# Shaping an antibody against a YCII-related domain

The target is a YCII-related domain-containing protein from Pseudomonadota: MQFLCACYYDLDAFARFQPEDFKKLGEICAPHDARLKASGKVSLIGSLSLPNDFRTLRAQKNGAVTDEPGPYEQTRQPFGAFFIVEAENMDEAVRIARLHPGTHLGDMMAGGIEIRPIESLERL

The starting antibody Fv, with heavy (HC) and light (LC) chains each numbered sequentially, is: VH: EVQLVQSGAEVKKPGESLKISCKGSGYTSTSSWLGWVRQMPGKGLEWMGIITSYDLKARYSPSFQGQVTISADKSITTAYLQWSSLKASDTAMYYCARRSREYDEIRLHWGQGTLVTVSS VL: DIVMTQTPLSSPVTLGQPASISCRSSQSSRSALFVIRLYWLQQRPGQPPRLLIYEISKRYSGVPDRFSGSGAGTDFTLKISRVEAEDVGVYYCMQEMGYYITFGGGTKVEIK

Co-folded model of the target and the binder:
């Protein structure tokens, strides 16, 4: 069974970082990135661009499609990364997801991981 | 073609206010940020902050937080850098830069610079 | 902060000879969580900066093929295969992470 894990974090936190905070961030992220990859349970890992780089398409009543810069919804904690977990159930998916650096940022940066079961997957 | 045209050189006294501008042209609605960069005489580049076009939210370098205001006018794609009270140490060249993404190509365009001189 | 250390500070080069500029970041360019971008800029005397290289190794449109970027992790290099008179100026690496921008201290390239 596969699970989509969506990572959200507060991009504004970087503006408050002191020099040592960037070093601490790297010291947290690197070993957790490694542990996640070594689990053997993750098939895809993606880091997403900033909301500034997003384009949002919306269908209109007249059959047209609008194309607007920015995210679908504005938020303080945008969608910034994802990974796909292969697990037997949600409890296992949660245990694997705890390896991702997004659950270890603590006091440095608000954020979290939303774990969604994938009900149907088609590989083209 | 993308162009960023900055307002002209300024000669000011300490304590005076100042607002300089950066007006963009030659592009359509695209995702971007516009940033301001200081270059003190004979020195390197320093990032001051950015404003994102989709929400007009400014974000500042810690060194410049509370020292300047970055804003933009959504109707004409003009960005502004503003001081409430200039200091002699604000004497520098100020550049605006626009970063955008077109498919896989990142574009970074620069204004011509605005020289600000602050002296008694 | 993210410290971008450039070497050398000055690179006097004989016309037609290669130049190599290094940039070391205190923060790795790879992360499962964050996008981190690395750029190289050129500032000719009396001119604004201009983009040479984005995403470590991609030449910006109109930049001559004598400019190349490489690197991974924390270590990045800009090479000029054959320096021309128009290449005189100061070169900067620039790192972008989460709307935070950091510049290297610059490397002056000059003809000796």
């Amino acid at each position: 069974m596969q699970f989509l894990c969506a990572c959200y974090y507060d991009l504004d936190a970087f503006a408050r970082f002191q020099p040592e905070d960037f070093k601490k961030l790297g010291e947290i992220c690197a070993p957790h990135d490694a542990r996640l990859k070594a689990s053997g349970k993750v098939s895809l890992i993606g880091s997403l661009s900033l909301p500034n780089d997003f384009r949002t398409l919306r269908a209109q009543k007249n059959g047209a499609v609008t194309d607007e810069p920015g995210p679908y919804e504005q938020t303080r904690q945008p969608f910034g990364a994802f990974f796909i977990v292969e697990a037997e159930n949600m409890d296992e998916a949660v245990r694997i997801a705890r390896l991702h650096p997004g659950t270890h940022l603590g006091d440095m940066m608000a954020g979290g991981i939303e774990i969604r079961p994938i009900e149907s997957l088609e590989r083209l | 073609e993308v162009q960023l045209v900055q307002s002209g050189a300024e000669v000011k006294k300490p304590g005076e206010s100042l607002k300089i501008s950066c007006k963009g042209s030659g592009y359509t609605s695209t995702s971007s940020w516009l940033g301001w960069v200081r270059q003190m005489p004979g020195k390197g580049l320093e990032w001051m902050g950015i404003i994102t076009s989709y929400d007009l939210k400014a974000r500042y370098s810690p060194s410049f937080q509370g020292q300047v205001t970055i804003s933009a006018d959504k109707s004409i794609t003009t960005a502004y850098l503003q001081w409430s009270s200039l200091k002699a140490s604000d004497t520098a060249m100020y550049y605006c830069a626009r970063r955008s993404r077109e498919y896989d190509e990142i574009r970074l365009h620069w204004g011509q610079g605005t020289l600000v001189t602050v002296s008694s | 902060d993210i410290v971008m250390t450039q070497t050398p500070l000055s690179s006097p080069v004989t016309l037609g000879q290669p130049a190599s500029i290094s940039c070391r970041s205190s923060q790795s360019s790879r992360s499962a969580l964050f996008v981190i971008r690395l750029y190289w800029l050129q500032q000719r005397p009396g001119q604004p900066p201009r983009l040479l290289i984005y995403e470590i190794s991609k030449r910006y449109s109109g930049v001559p093929d004598r400019f190349s970027g490489s690197g991974a992790g924390t270590d990045f290099t800009l090479k000029i295969s054959r320096v021309e008179a128009e290449d005189v100026g100061v070169y900067y690496c620039m790192q972008e992470m989460g709307y935070y921008i950091t510049f290297g201290g610059g490397t002056k390239v000059e003809i000796k």

All structures and effects described here are computed predictions, plausible but untested by experiment.

## The light-chain loops and the rim

Is the binder predicted to be worse than the start after LC L to F at position 33, V to T at position 35 and G to F at position 98? No, better, and this variant becomes the running best. LC L33 touched target Y9, H100 and L105, whereas the ring reaches across a largely hydrophobic pocket that includes C7, Y9, F14, L25, C29, L105 and M109. LC T35 hydrogen-bonds to target S47, and LC F98 lies against target Y9, F14 and L50. Better filling probably helps, but no substitution can claim the credit alone.

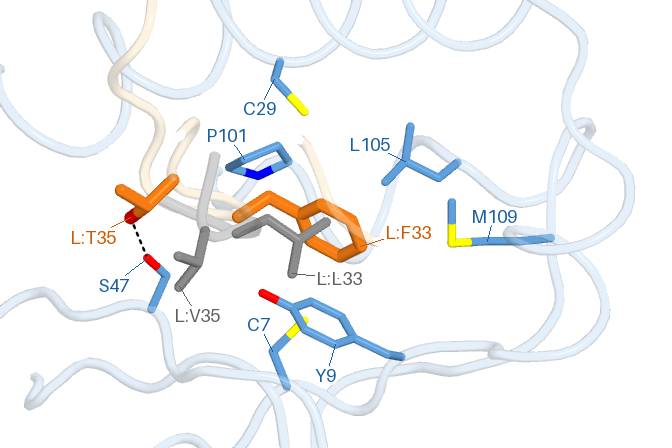
LC L33F and V35T near target Y9, C29 and S47, with old side chains gray, new ones orange and target residues blue. Throughout, dashed lines are the polar contacts of just the one model drawn; the text counts only contacts that most of the models share.

Up, down or flat: predicted binding after HC R to F at position 99, with LC F to H at position 33 and Y to L at position 100? Far down. HC 99 loses its salt bridge to target D53, and LC H33 reaches only target H100 and G102, suggesting that a polar ring suits the pocket poorly. LC L100 keeps target F22 but loses P19.

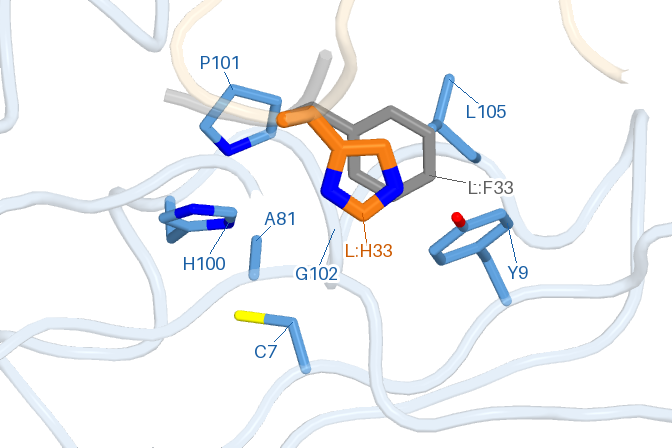
LC F33H among target Y9, H100, G102 and L105.

Is HC R to K at position 59 predicted to strengthen or weaken binding? Neither, so arginine stays. Both side chains are long and positive, and both rest against target A15.

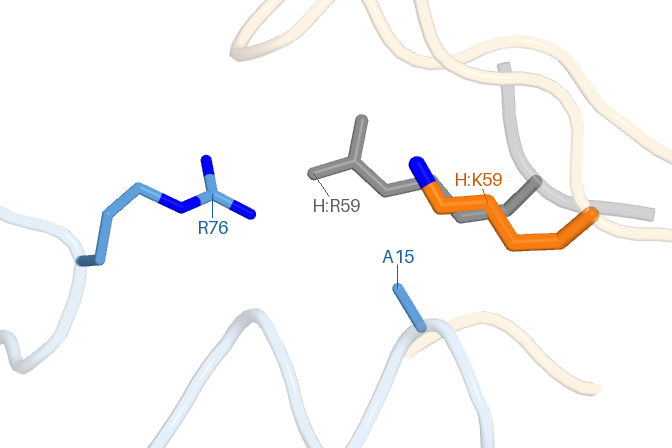
HC R59K beside target A15 and R76.

Suppose the LC has T to V at position 35, F to G at position 98 and Y to H at position 100. Do we expect a poorer binder? Yes. Valine cannot make the side-chain hydrogen bond to target S47, glycine gives up the packing against Y9, F14 and L50, and histidine holds F22 but not P19. LC F33 is still present, so positions beyond it evidently matter.

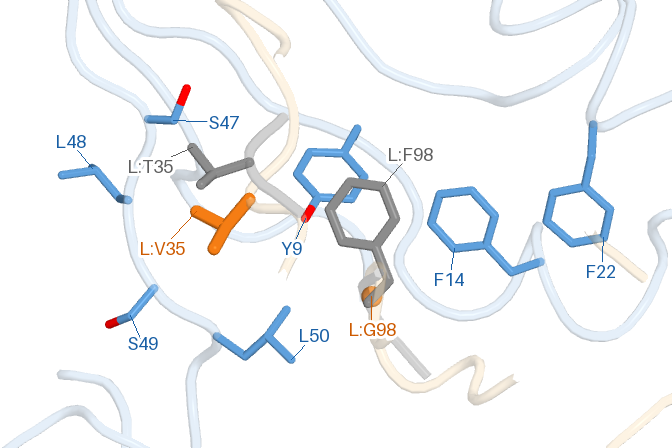
LC F98G and T35V near target Y9, F14, S47 and L50.

Would you call LC R to K at position 37 a gain or a loss for binding? A predicted gain, and it is carried forward. Either residue forms a salt bridge with target D53, so that contact does not explain the result. New HC hydrogen bonds to target N52 and Q74 may contribute, though other contacts disappear.

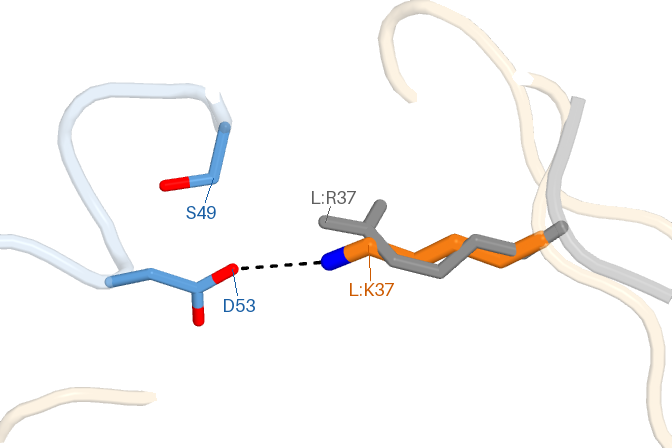
LC R37K beside target S49 and D53.

## Around target S47, N52 and D53

Does HC S to L at position 31, with LC A to Y at position 32, T to L at position 35 and Y to I at position 100, weaken or strengthen the modelled association? It weakens it greatly. The leucines lose side-chain hydrogen bonds to target N52 and S47. LC Y32 reaches target Y9 and C29 but loses alanine's backbone bonds to D33 and H100, perhaps because its bulk shifts the loop. LC I100 still meets target F22.

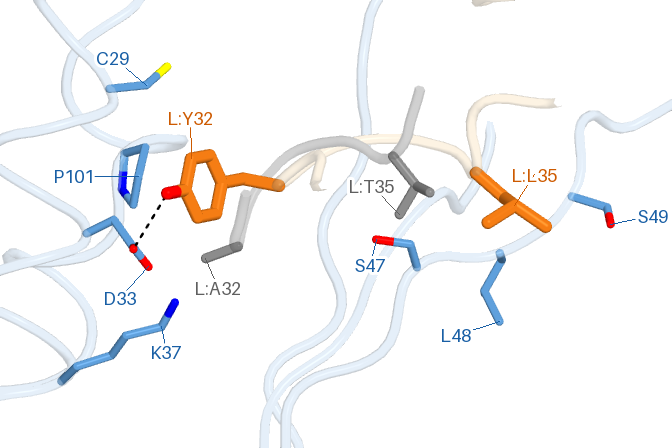
LC A32Y and T35L near target C29, D33, S47 and P101.

Is the binder predicted to be worse than the running best after HC T to V at position 30 and R to L at position 99, with LC Y to F at position 99 and Y to N at position 100? Yes, far worse. HC L99 cannot pair with target D53, and LC F99, lacking a hydroxyl, loses the hydrogen bond to target N52. New packing of HC V30 against target P69 apparently cannot compensate.

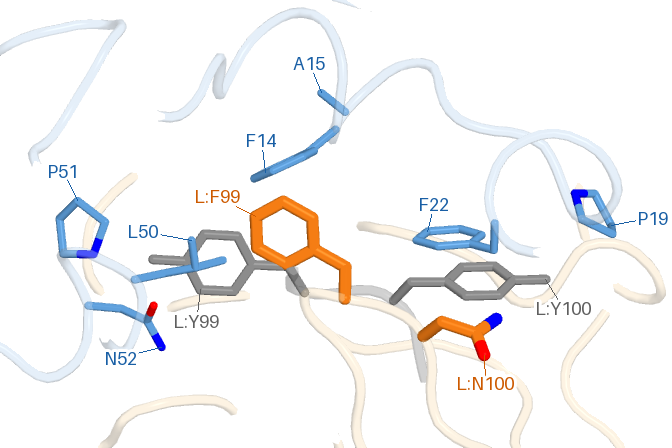
LC Y99F and Y100N near target F14, F22, L50 and N52.

Up, down or flat: predicted binding after HC R to I at position 99 alone? Down. The salt bridge to target D53 vanishes, and isoleucine finds no lasting contact. This isolates the arginine's value, which probably lies in its charge and reach.

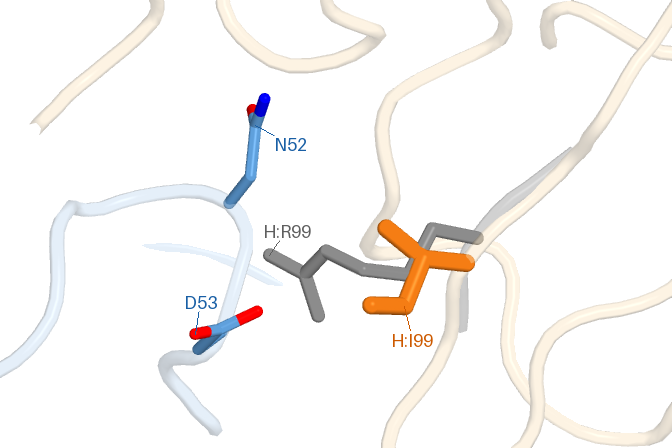
HC R99I beside target N52 and D53.

Is a variant with HC Y to F at position 54 and R to E at position 99, plus LC Y to L at position 100, predicted to strengthen or weaken binding? To weaken it sharply. Glutamate replaces a partner for target D53 with a like charge. HC F54 only grazes the target, where tyrosine lay against P51, N52, P71 and Q74, and LC L100 slips from target F22 to P19.

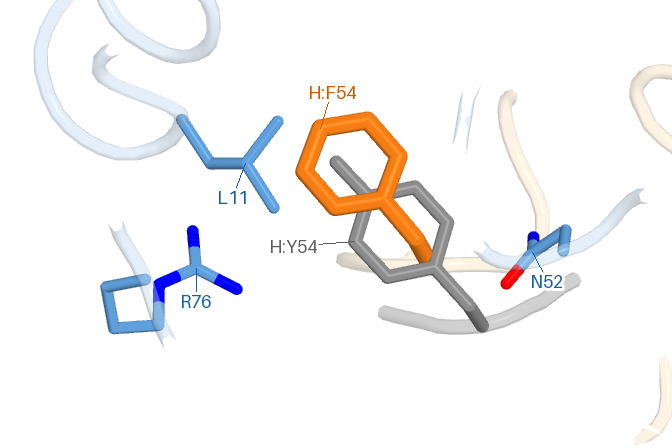
HC Y54F near target L11, N52 and R76, with the old binder laid onto the new pose.

Suppose we have HC S to L at position 31, with LC T to V at position 35 and Y to G at position 99. Is the binder expected to become poorer? Yes. Each substitution removes a hydroxyl and a hydrogen bond, to target S47 for LC 35 and to N52 for the others. Glycine also forfeits the packing against target L50.

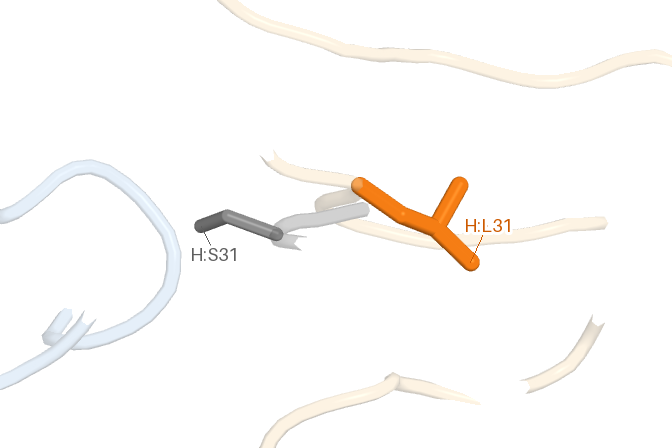
HC S31L, with the old binder laid onto the new pose and no target residue close enough to draw.

Would you call HC S to T at position 32 and R to S at position 101, with LC Q to G at position 27 and Y to H at position 100, a gain or a loss? A predicted wash, so the running best stands. HC 101 loses its salt bridge to target D53, while LC H100 keeps target F22, adds F17 and hydrogen-bonds to the F14 backbone. These effects may cancel, since the other two positions hardly engage the target.

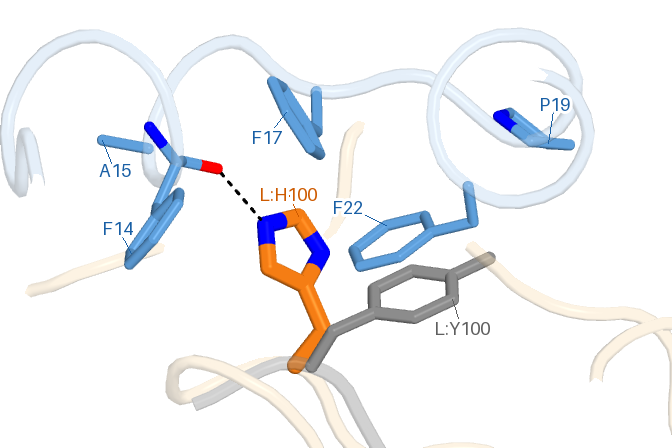
LC Y100H among target F14, F17 and F22.

## The hydrophobic pocket

Does HC S to Q at position 32 and R to K at position 101, with LC F to W at position 34 and F to V at position 98, weaken or strengthen the modelled association? It weakens it greatly. LC W34 loses target C29, and the smaller LC V98 loses target Y9 and L25. HC K101 keeps its charge but not the salt bridge to target D53, so similar chemistry does not guarantee the same contact.

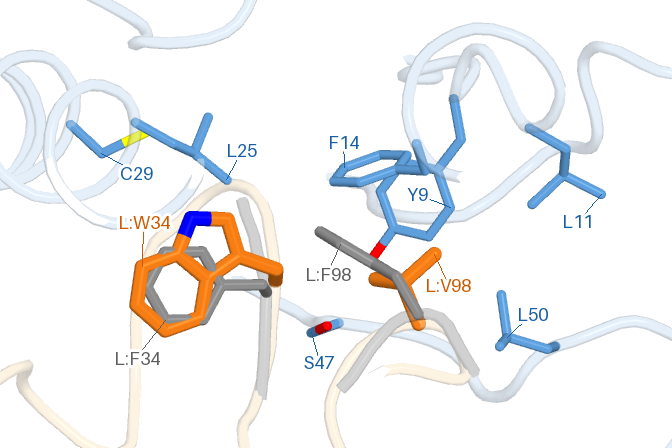
LC F98V and F34W near target Y9, L25, C29 and L50.

Is the binder predicted to be worse after HC R to I at position 59, with LC F to L at position 33 and F to T at position 34? Yes, far worse. LC L33 reaches much less of the pocket, and LC T34 loses the ring's packing against target L25 and C29. Removing the HC positive charge near target R76 seemingly cannot offset this.

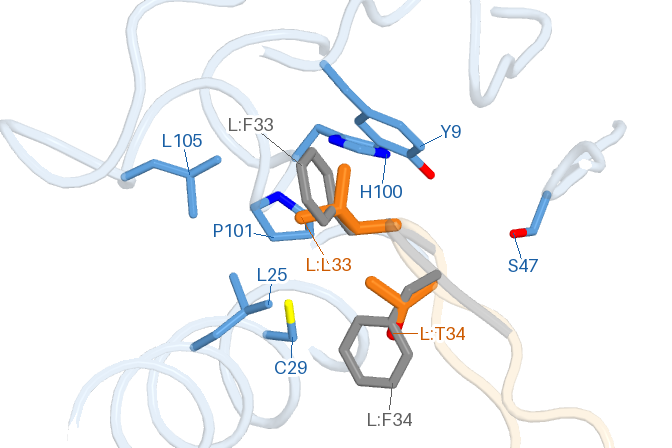
LC F33L and F34T among target Y9, L25, C29 and L105.

Up, down or flat: predicted binding after HC W to S at position 33 and Y to T at position 54, with LC F to W at position 33? Far down. LC W33 keeps most pocket contacts but loses target C7 and F14, and HC T54 retains only target N52. HC W33 scarcely met the target, though it may have supported nearby loops. The blame cannot be divided.

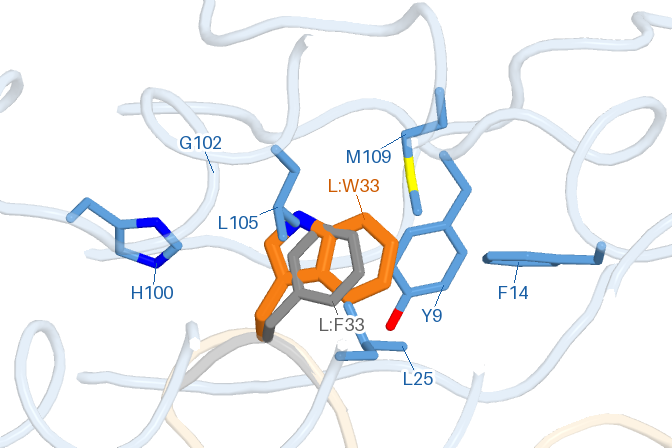
LC F33W among target Y9, F14, L25 and M109.

## Target F22 and the heavy-chain edge

Is LC Y to L at position 100 alone predicted to strengthen or weaken binding? To weaken it. Both residues touch target F22, so the contacts offer no clear explanation. A flat ring may suit that surface better.

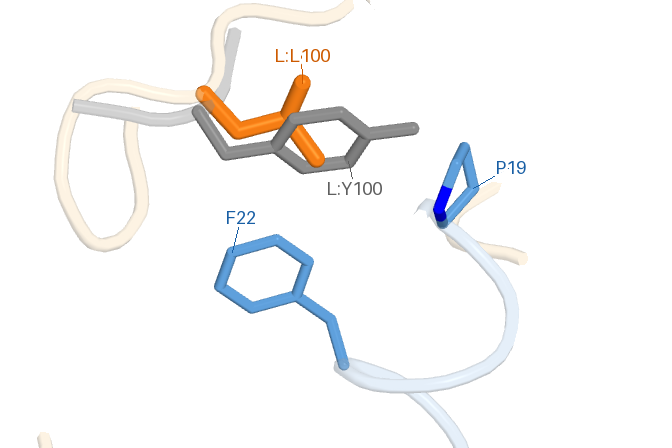
LC Y100L beside target P19 and F22.

Suppose we have HC S to K at position 29 and S to L at position 31, with LC F to Y at position 34 and M to L at position 97. Do we expect a poorer binder? No, a better one, and it becomes the running best. Where serine had no stable contact, HC K29 forms a salt bridge with target E68 and a hydrogen bond to the D67 backbone. HC L31 trades its hydrogen bond for packing against target N52 and P69. LC L97 settles onto target F22, while LC Y34 keeps L25 and C29. The new charge pair is a tempting explanation, but it is not isolated.

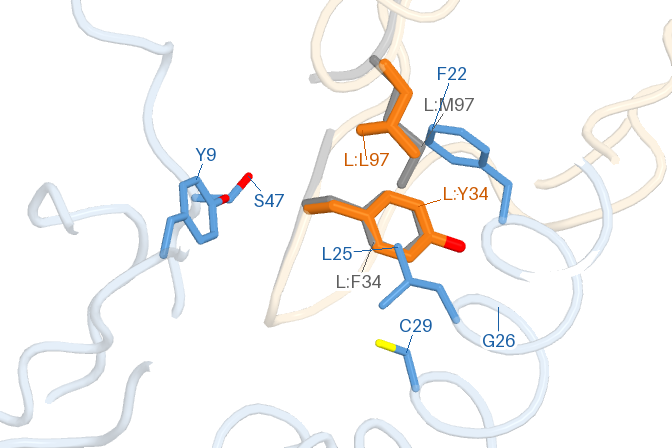
LC F34Y and M97L near target F22, L25 and C29.

Would you call HC S to T at position 32, K to S at position 57 and R to N at position 59, with LC L to N at position 97, a gain or a loss? A predicted loss. HC T32 keeps the backbone bond to target N52, but the other substitutions give up packing against target R76, A15 and F22, respectively. That probably outweighs any relief from removing a positive charge beside R76.

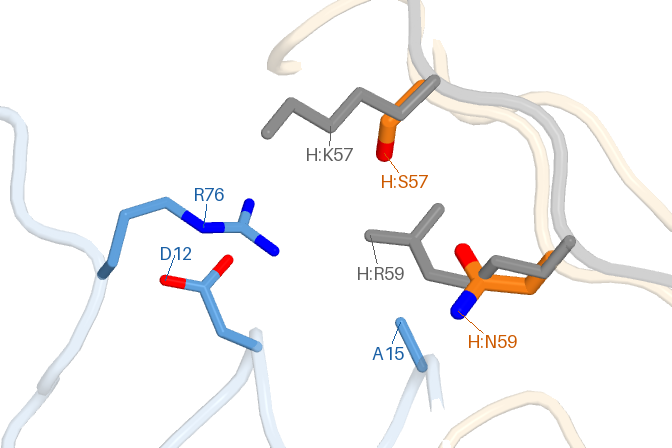
HC R59N and K57S near target D12, A15 and R76.

## What the target wants

The overall best carries HC K29 and L31 with LC F33, Y34, T35, K37, L97 and F98, and is predicted to bind far better than the start: VH: EVQLVQSGAEVKKPGESLKISCKGSGYTKTLSWLGWVRQMPGKGLEWMGIITSYDLKARYSPSFQGQVTISADKSITTAYLQWSSLKASDTAMYYCARRSREYDEIRLHWGQGTLVTVSS VL: DIVMTQTPLSSPVTLGQPASISCRSSQSSRSAFYTIKLYWLQQRPGQPPRLLIYEISKRYSGVPDRFSGSGAGTDFTLKISRVEAEDVGVYYCMQELFYYITFGGGTKVEIK

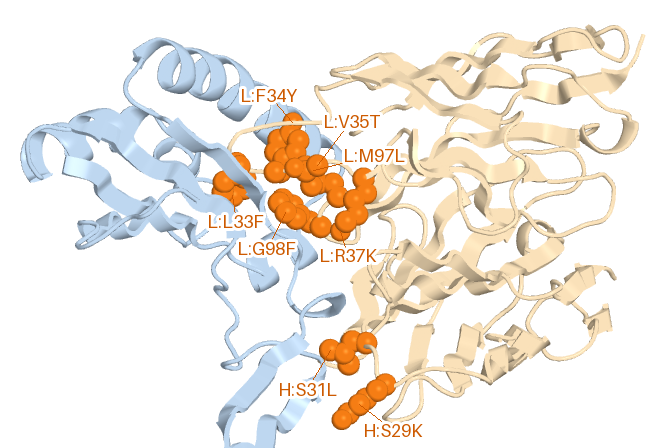
The final complex, with the target pale blue, the binder pale orange and side chains that differ from the start as orange spheres.

The predictions favor phenylalanine at LC 33 in the hydrophobic pocket, flanked by phenylalanine or tyrosine at LC 34 and phenylalanine at LC 98. Target F22 appears best served by a ring at LC 100 and a nonpolar residue at LC 97.

Around that core, they favor HC R99 and LC K37 opposite target D53, HC K29 opposite E68, the hydroxyl of LC T35 at S47, and tyrosines at HC 54 and LC 99 around N52.

They argue against nonpolar or acidic residues at HC 99, leucine at LC 100 and shrinking the pocket's aromatic side chains. Only the preferences at HC 99, LC 37 and LC 100 rest on single substitutions. The others are inferred from grouped changes and their contacts.